# Designing an antibody against a DUF86 protein

The target is a DUF86-containing protein from Desulfofervidus auxilii.

Target sequence: MILKERIIKERVKELKEVIENLKEISQLSQDEFVSSYKHYWLAERGLQLAAEILFDIGNHILAGYYKISAKDYEDILDKLKEMKVISPNLRNRLLGLGGFRNILVHEYLIIDRNKIYDELKTGLIDFEDFIKETISWLKKVK

Starting antibody Fv, numbered sequentially along each chain: VH: EVQLQESGTELVKPGASVKISCKASGYLSYSKSVHWVKQRPEQGLEWIGYISTQNGYTKYNEKFKVKATLTADQSSSTAYMQLNSLTSEDSAVYFCKREFSWFYWIDYWGQGTTLTVSS VL: DIELTQSPSSLSASLGGKVTITCKASQDVYNQLGWYQHKPGKGPRLLIHYTSTLQPGIPSRFRGSGSGRDYSFSISNLEGGDIATYYCLQDYSQETFGGGTKLEIK

Structure prediction before any mutation:
Amino acid sequence: MILKERIIKERVKELKEVIENLKEISQLSQDEFVSSYKHYWLAERGLQLAAEILFDIGNHILAGYYKISAKDYEDILDKLKEMKVISPNLRNRLLGLGGFRNILVHEYLIIDRNKIYDELKTGLIDFEDFIKETISWLKKVK
Amino acid sequence: EVQLQESGTELVKPGASVKISCKASGYLSYSKSVHWVKQRPEQGLEWIGYISTQNGYTKYNEKFKVKATLTADQSSSTAYMQLNSLTSEDSAVYFCKREFSWFYWIDYWGQGTTLTVSS
Amino acid sequence: DIELTQSPSSLSASLGGKVTITCKASQDVYNQLGWYQHKPGKGPRLLIHYTSTLQPGIPSRFRGSGSGRDYSFSISNLEGGDIATYYCLQDYSQETFGGGTKLEIK
Repeated sequence: MILKERIIKERVKELKEVIENLKEISQLSQDEFVSSYKHYWLAERGLQLAAEILFDIGNHILAGYYKISAKDYEDILDKLKEMKVISPNLRNRLLGLGGFRNILVHEYLIIDRNKIYDELKTGLIDFEDFIKETISWLKKVK
Repeated sequence: EVQLQESGTELVKPGASVKISCKASGYLSYSKSVHWVKQRPEQGLEWIGYISTQNGYTKYNEKFKVKATLTADQSSSTAYMQLNSLTSEDSAVYFCKREFSWFYWIDYWGQGTTLTVSS
Repeated sequence: DIELTQSPSSLSASLGGKVTITCKASQDVYNQLGWYQHKPGKGPRLLIHYTSTLQPGIPSRFRGSGSGRDYSFSISNLEGGDIATYYCLQDYSQETFGGGTKLEIK
């Protein structure tokens, strides 16, 4: 378990950095954002990375600490709630994140740039709360 | 079980304003955003706009940008839509739609609020 | 705005039968098209999203297909509870709805 705590803390640091970069992009006006691929491609990649890091942290906790295998991305979140790593409120707010990540990685699936902007304006708090609840869990299991 | 409480039927005069509400309880209170949709008796559905329940960010259909104002009260899990300068064209059924999180196609709709504007 | 032309506007069918409803978009919506069921006195209910993906709890006798601008929705083994108005919706851009199809069972 000692090595798993260090890995989780490293992943949390990576997630914080991605969120801060996404926050910078979210300060653009909607018109500025949709007018340049430099903005919406970075936001798409950043949101994909944030989701992947969140799921990697979750899977590390389940497999390494609880010895639980999850079936898919959404099951990771269900199991984290069941083991009280995350609150029921946060689990509900993260509903559909696995599906969203899959859309971002499939090159034949397209999300409107305006929808990406909407996620930047409304969704970053969910990642911040995941970090807070993960850190709180780490303190309890010590 | 469904726990969405909407405003009742409204009868109002032309020129007035009305504020209709959409209160959620249970798991519906965890919705990420509230959308509003207009249905007139002989037409289909028109999207009005949405409000984020997390931070109050709003987005409007340009057609409704002056007509409608969306607000939300996180502490009561209630979203509001104010309609101004009412005319007979505003007589319709108005739905609130609660949309859940990151998967755009997970939603729950209220039964609708009927608004009648008559002189 | 992306216009959705839904056909037919109404139809009548027998119990146990099958119906097909079409929805044509004014431009490519990249499969971001869903189907709603609306019964009087109730809120609309999402049945299918992303062209063909059933919502949880929706029976497989509801089906969606299509791509580009041309989409279809079908109900097989019709039941009395299927009496409703059905709408297509695109969410590729600002949400727009088809004109609706009123289903009657005779």

All structures and effects described here are computer predictions; no binding has been measured.

## The CDR-H3 loop

Problem 1. Is the heavy-chain F103W variant predicted to bind worse than the starting design?

Solution. Yes, probably. Phe103 only grazes target Gly96, and with tryptophan the complex cannot be placed reliably. That faint contact does little to explain the result, and the substitution is dropped.

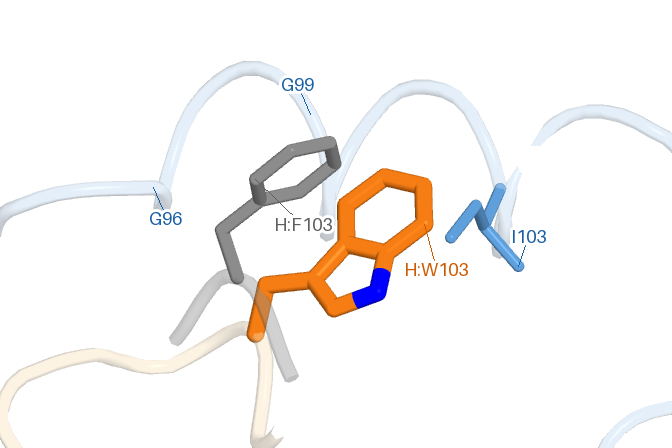
Heavy-chain F103W near target Gly96, Gly99 and Ile103, with the old side chain gray, the new one orange and target residues blue. In every panel, a dashed line is a polar contact in that particular model; the text goes by what most predictions agree on, which may be fewer bonds.

Problem 2. Assume heavy-chain W102L is introduced. Is binding predicted to drop?

Solution. No, it is predicted to rise. Trp102 packs widely, including on target Leu94, Leu97, Phe100 and Phe127, and hydrogen-bonds with Leu95 and Asp126. Leucine packs only on Glu119. However, heavy-chain Phe103 now reaches target Leu97, and light-chain Asp91 gains a backbone hydrogen bond with target Lys115. The smaller residue may let its neighbors settle better. This becomes the best design so far.

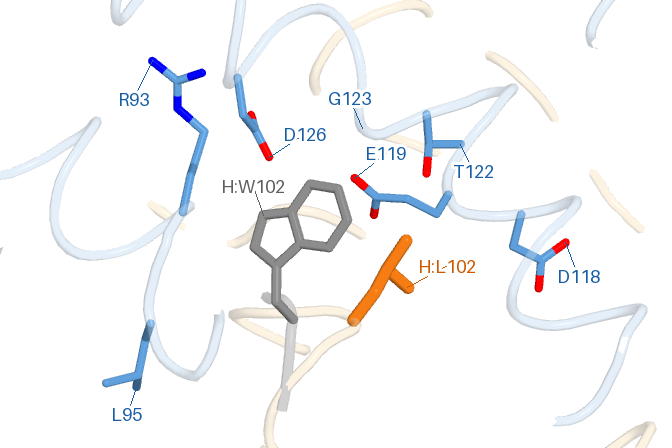
Heavy-chain W102L with target residues including Leu95, Glu119 and Asp126.

## The CDR-L3 loop

Problem 3. Would light-chain S93N be preferred over the best design so far for engaging the target?

Solution. No, the existing design is predicted to bind far better. Ser93 just brushes target Asp112, while the asparagine variant has no dependable bound arrangement. Space may be tight, but the contacts do not establish a cause. Serine stays.

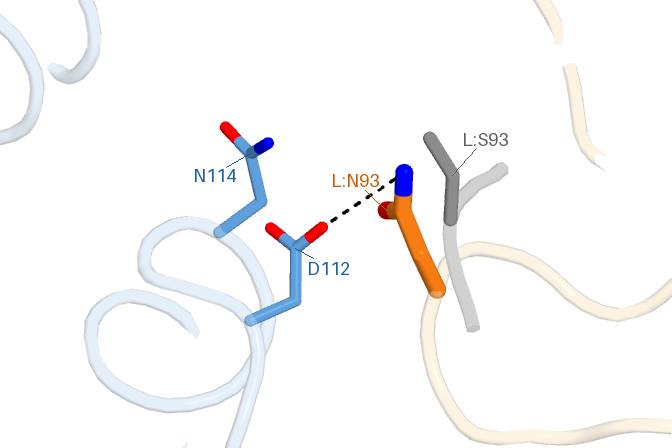
Light-chain S93N beside target Asp112 and Asn114.

Problem 4. What does light-chain Y92V do to predicted affinity?

Solution. It lowers it sharply. Tyr92 rests against Asp112 in a target loop, and with valine no reliable complex emerges. A short, branched side chain probably cannot replace the ring's reach and flat surface, so tyrosine remains.

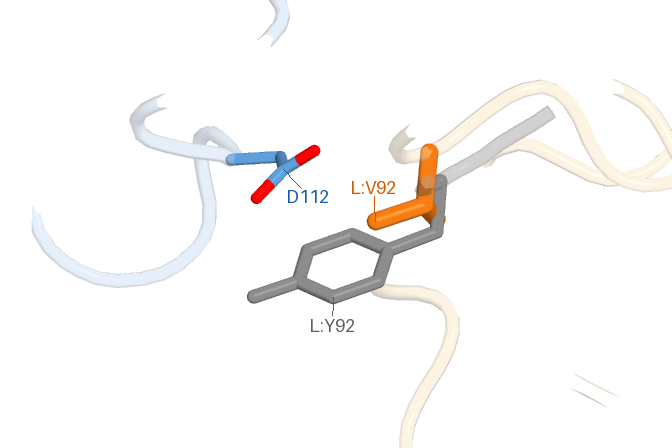
Light-chain Y92V beside target Asp112.

## CDR-H3 and CDR-H1

Problem 5. Is the heavy-chain F103I variant predicted to bind worse than the best design so far?

Solution. Yes, worse. With Leu102 beside it, Phe103 lies against target Gly96, Leu97, Phe100 and Glu119. Isoleucine leaves the binding arrangement uncertain and is not kept. Both side chains are hydrophobic, which suggests that shape matters on this patch.

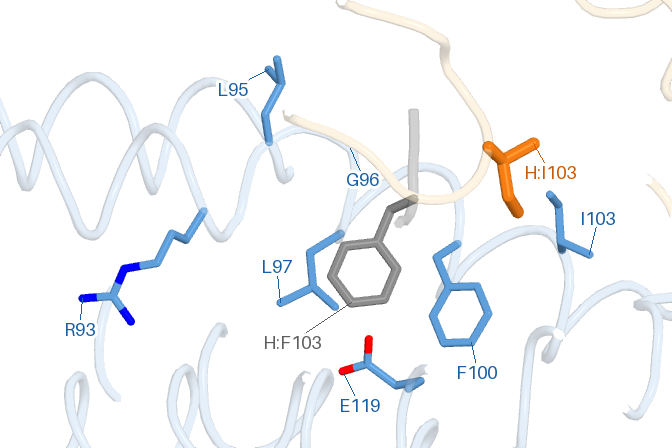
Heavy-chain F103I laid onto the earlier design's pose, with target residues including Gly96, Leu97 and Phe100.

Problem 6. Suppose heavy-chain K32R + F100L is introduced. Is binding expected to drop?

Solution. No, it is expected to rise. Like lysine, Arg32 packs on target Arg93 and forms a salt bridge with Asp126. It adds a hydrogen bond to the Thr122 backbone, although its charge sits close to that of Arg93. Heavy-chain position 100 barely meets target Asn92 and Arg93 with either side chain.

Nearby, heavy-chain Ser101 gains packing and a hydrogen bond to the backbone of target Arg93, and Phe103 reaches target Leu94. This step cannot divide the credit between the substitutions, and both are carried forward.

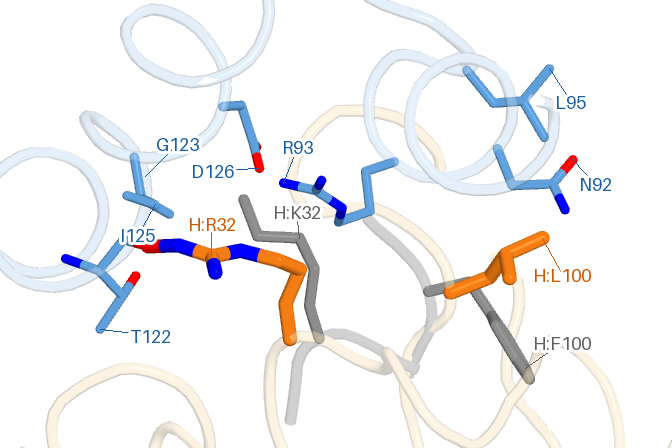
Heavy-chain K32R + F100L with target residues including Asn92, Arg93, Thr122 and Asp126.

Problem 7. Would heavy-chain Y104N be favored over the best design so far?

Solution. No, the existing design is predicted to bind better and is retained. Tyr104 covers target Leu95 and Gly96, whereas the small, polar asparagine makes no lasting contact. Heavy-chain Arg32 gains a salt bridge with target Glu119, but both it and Ser101 lose hydrogen bonds to the target backbone. The ring may help hold this region in position.

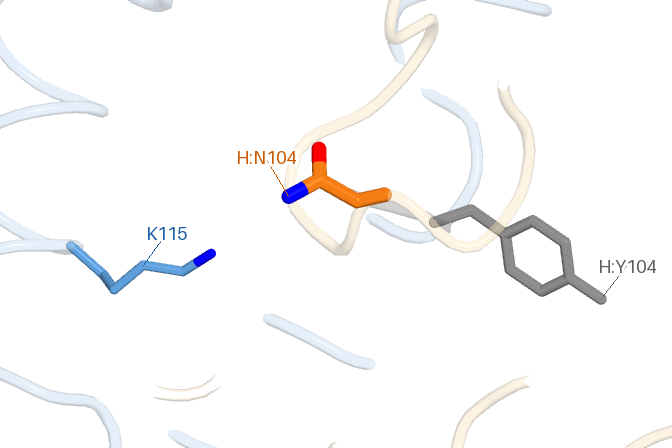
Heavy-chain Y104N with target Lys115, the old binder laid onto the new pose.

## Contacts around target Lys115, Asp118 and Gly96

Problem 8. How does light-chain D91E change predicted affinity?

Solution. It lowers it greatly. Asp91 forms a salt bridge and a backbone hydrogen bond with target Lys115. Glutamate keeps only the hydrogen bond. The charge is the same, so the extra methylene probably puts the carboxylate in the wrong place. Aspartate stays.

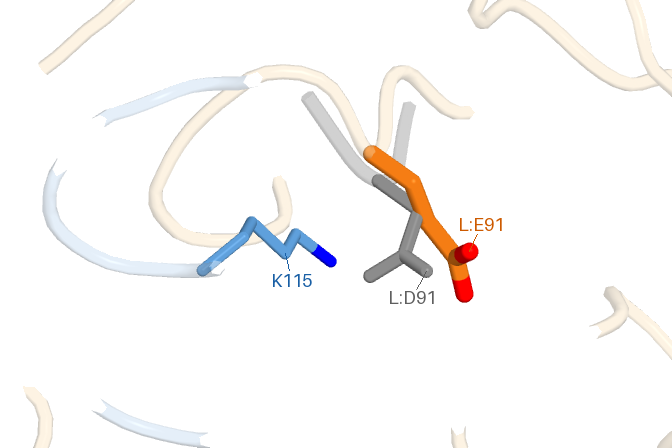
Light-chain D91E beside target Lys115.

Problem 9. Is the heavy-chain Y104W variant predicted to bind worse than the best design so far?

Solution. Yes, far worse. Tyrosine's packing on target Leu95 and Gly96 gives way to glancing contacts with Gly96, Gly99 and Phe100. As with asparagine, heavy-chain Arg32 pairs with target Glu119, and Arg32 and Ser101 lose their hydrogen bonds to the target backbone. Both a smaller and a larger residue seem to disturb the fit, so Tyr104 remains.

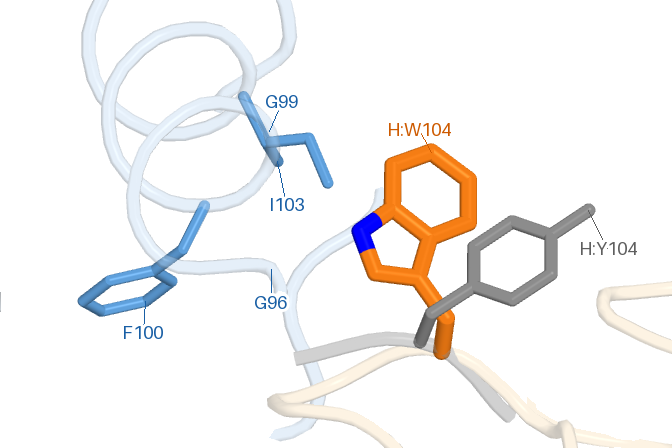
Heavy-chain Y104W near target Gly96, Gly99 and Phe100, the old binder laid onto the new pose.

Problem 10. Assume heavy-chain Y50F is introduced. Is binding predicted to drop?

Solution. Yes, it is predicted to drop. Tyr50, in CDR-H2, packs on target Asp118 and hydrogen-bonds to it. Phenylalanine packs on Asp118 and Thr122 but lacks the hydroxyl. Heavy-chain Tyr57 picks up a hydrogen bond to Asp118, apparently without making up the loss, and Leu102 loses contact with target Thr122. The substitution is set aside.

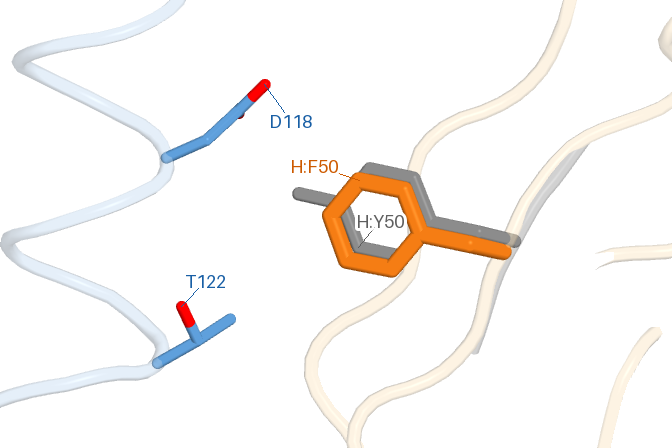
Heavy-chain Y50F beside target Asp118 and Thr122.

Problem 11. Would heavy-chain F103L be preferred over the best design so far?

Solution. No, the existing design is predicted to bind much better. Phe103 now sits against target Leu94, Gly96, Leu97 and Phe100, and leucine yields no trustworthy complex. Taken with isoleucine and tryptophan, this suggests a preference for the size and flat shape of a phenyl ring. Phenylalanine stays.

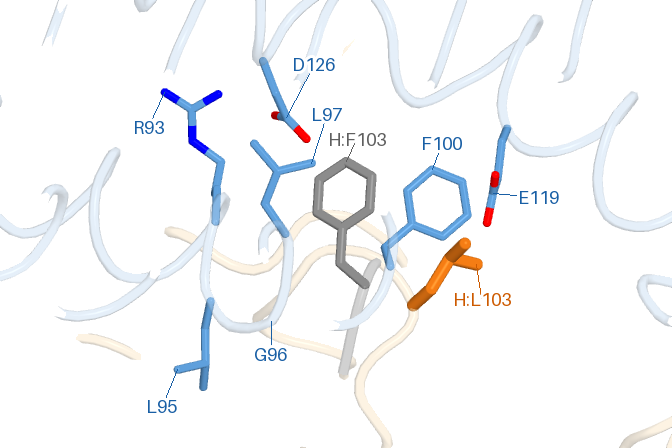
Heavy-chain F103L laid onto the earlier design's pose, with target residues including Gly96, Leu97 and Phe100.

Problem 12. What does heavy-chain Y50K do to predicted affinity?

Solution. It lowers it steeply. Lysine still packs on target Asp118 and replaces tyrosine's hydrogen bond with a salt bridge. Heavy-chain Tyr57 again bonds to Asp118, while Ser101 loses its packing on target Arg93. A flexible, charged chain may cost more to fix in place and strip of water than its salt bridge repays. Tyr50 is kept, seemingly because it offers both a ring and a hydroxyl.

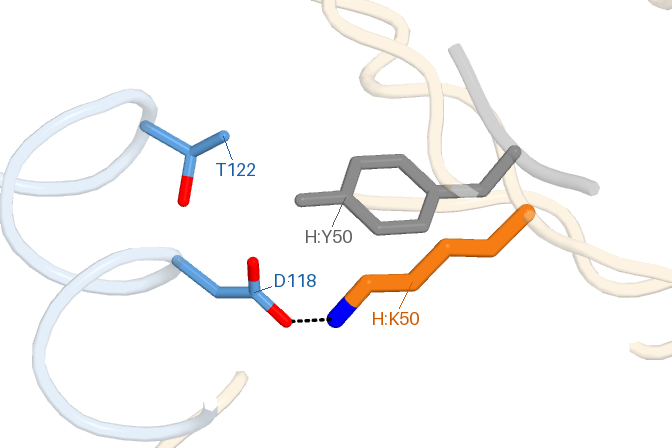
Heavy-chain Y50K beside target Asp118 and Thr122.

## The face formed by CDR-H1 and CDR-H3

Problem 13. Is the heavy-chain S33I variant predicted to bind worse than the best design so far?

Solution. No, better. Ser33 has no persistent target contact, while isoleucine packs on target Thr122, which heavy-chain Leu102 stops touching. Threonine's methyl group offers a nonpolar surface, and the larger side chain plausibly fills a gap beside it. The substitution is carried forward.

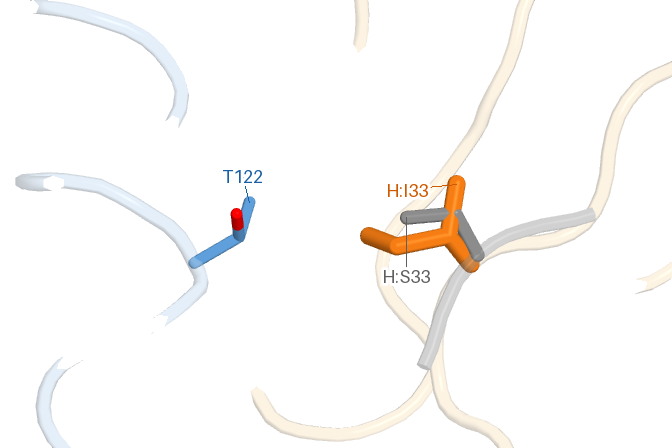
Heavy-chain S33I beside target Thr122.

Problem 14. Suppose heavy-chain Y30T + L100F is introduced. Is binding expected to drop?

Solution. Yes, it is expected to drop. Thr30 packs on target Asn89 as tyrosine does, and Phe100 keeps leucine's contact with target Asn92 while adding Leu95. However, heavy-chain Ser101 loses its packing and hydrogen bond with target Arg93, and Arg32 leaves target Ile125. This step alone cannot assign the loss to either substitution, and neither is kept.

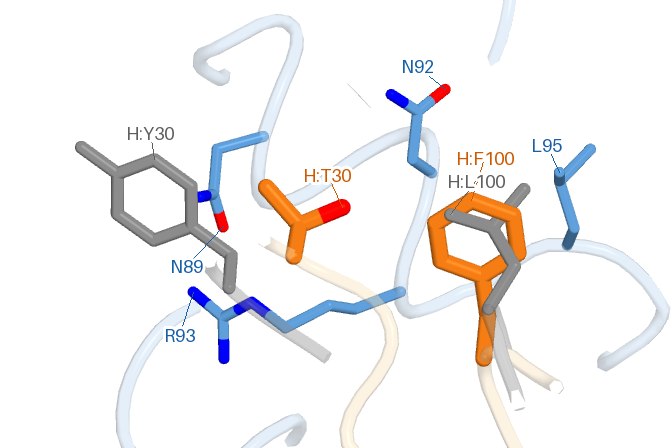
Heavy-chain Y30T + L100F with target Asn89, Asn92, Arg93 and Leu95.

Problem 15. With heavy-chain Ile33 in place, would heavy-chain Y104N be favored over the best design so far?

Solution. No, the existing design is predicted to bind far better. Where tyrosine packs on target Leu95 and Gly96, asparagine only skims Leu95. Heavy-chain Phe103 loses target Leu94, and Arg32 leaves target Ile125 while gaining bonds to Glu119 and Thr122. These polar gains do not appear to replace the lost packing, so tyrosine stays.

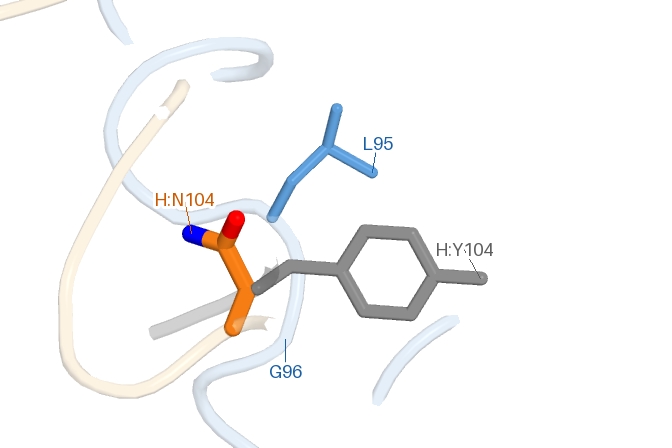
Heavy-chain Y104N beside target Leu95 and Gly96.

Problem 16. What does heavy-chain L100F alone do to predicted affinity?

Solution. It lowers it sharply. Leucine packs on target Asn92, and phenylalanine touches Arg93 as well. Yet heavy-chain Ser101 again loses its hold on target Arg93, and Phe103 loses target Leu94. The ring probably displaces the neighboring loop residues, so leucine stays. This suggests that F100L contributes to the gain in step 6, and that L100F is enough to explain the loss in step 14.

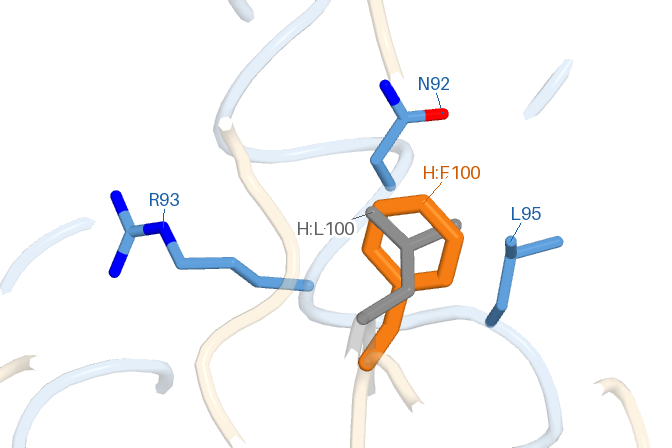
Heavy-chain L100F beside target Asn92, Arg93 and Leu95.

## What the target wants from a binder

The best design overall comes from step 13 and carries heavy-chain K32R + S33I + F100L + W102L. It is predicted to bind far better than the starting design, with a confidently modelled interface.

Final sequence: VH: EVQLQESGTELVKPGASVKISCKASGYLSYSRIVHWVKQRPEQGLEWIGYISTQNGYTKYNEKFKVKATLTADQSSSTAYMQLNSLTSEDSAVYFCKRELSLFYWIDYWGQGTTLTVSS VL: DIELTQSPSSLSASLGGKVTITCKASQDVYNQLGWYQHKPGKGPRLLIHYTSTLQPGIPSRFRGSGSGRDYSFSISNLEGGDIATYYCLQDYSQETFGGGTKLEIK

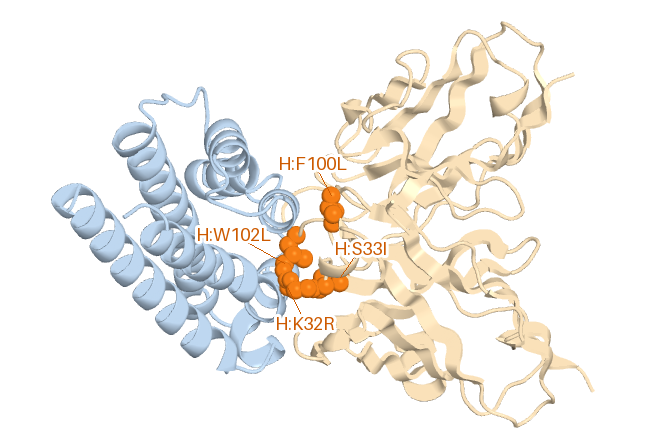
The whole final complex, with the target pale blue, the binder pale orange and side chains that differ from the start as orange spheres.

On the largely nonpolar patch of target Leu94 to Leu97 and Phe100, the predictions favor phenylalanine at heavy-chain 103 and tyrosine at 104. They prefer leucine to an aromatic ring at heavy-chain 100 and 102, apparently because it lets Ser101 and Phe103 settle against the target.

Along the target helix from Lys115 to Asp126, they favor aspartate at light-chain 91 for Lys115, tyrosine at heavy-chain 50 for Asp118, and nonpolar isoleucine at heavy-chain 33 for Thr122. Heavy-chain Arg32 pairs with target Asp126, though its advantage over lysine is not tested alone. At the target loop bearing Ile110 and Asp112, they favor keeping light-chain Tyr92 and the small Ser93.

The predictions argue against enlarging or shrinking the rings at heavy-chain 103 and 104, lengthening light-chain Asp91, or removing the hydroxyl of heavy-chain Tyr50. Extra contacts or a new salt bridge are not enough on their own: the favored side chains seem to be those that fit while leaving their neighbors well placed.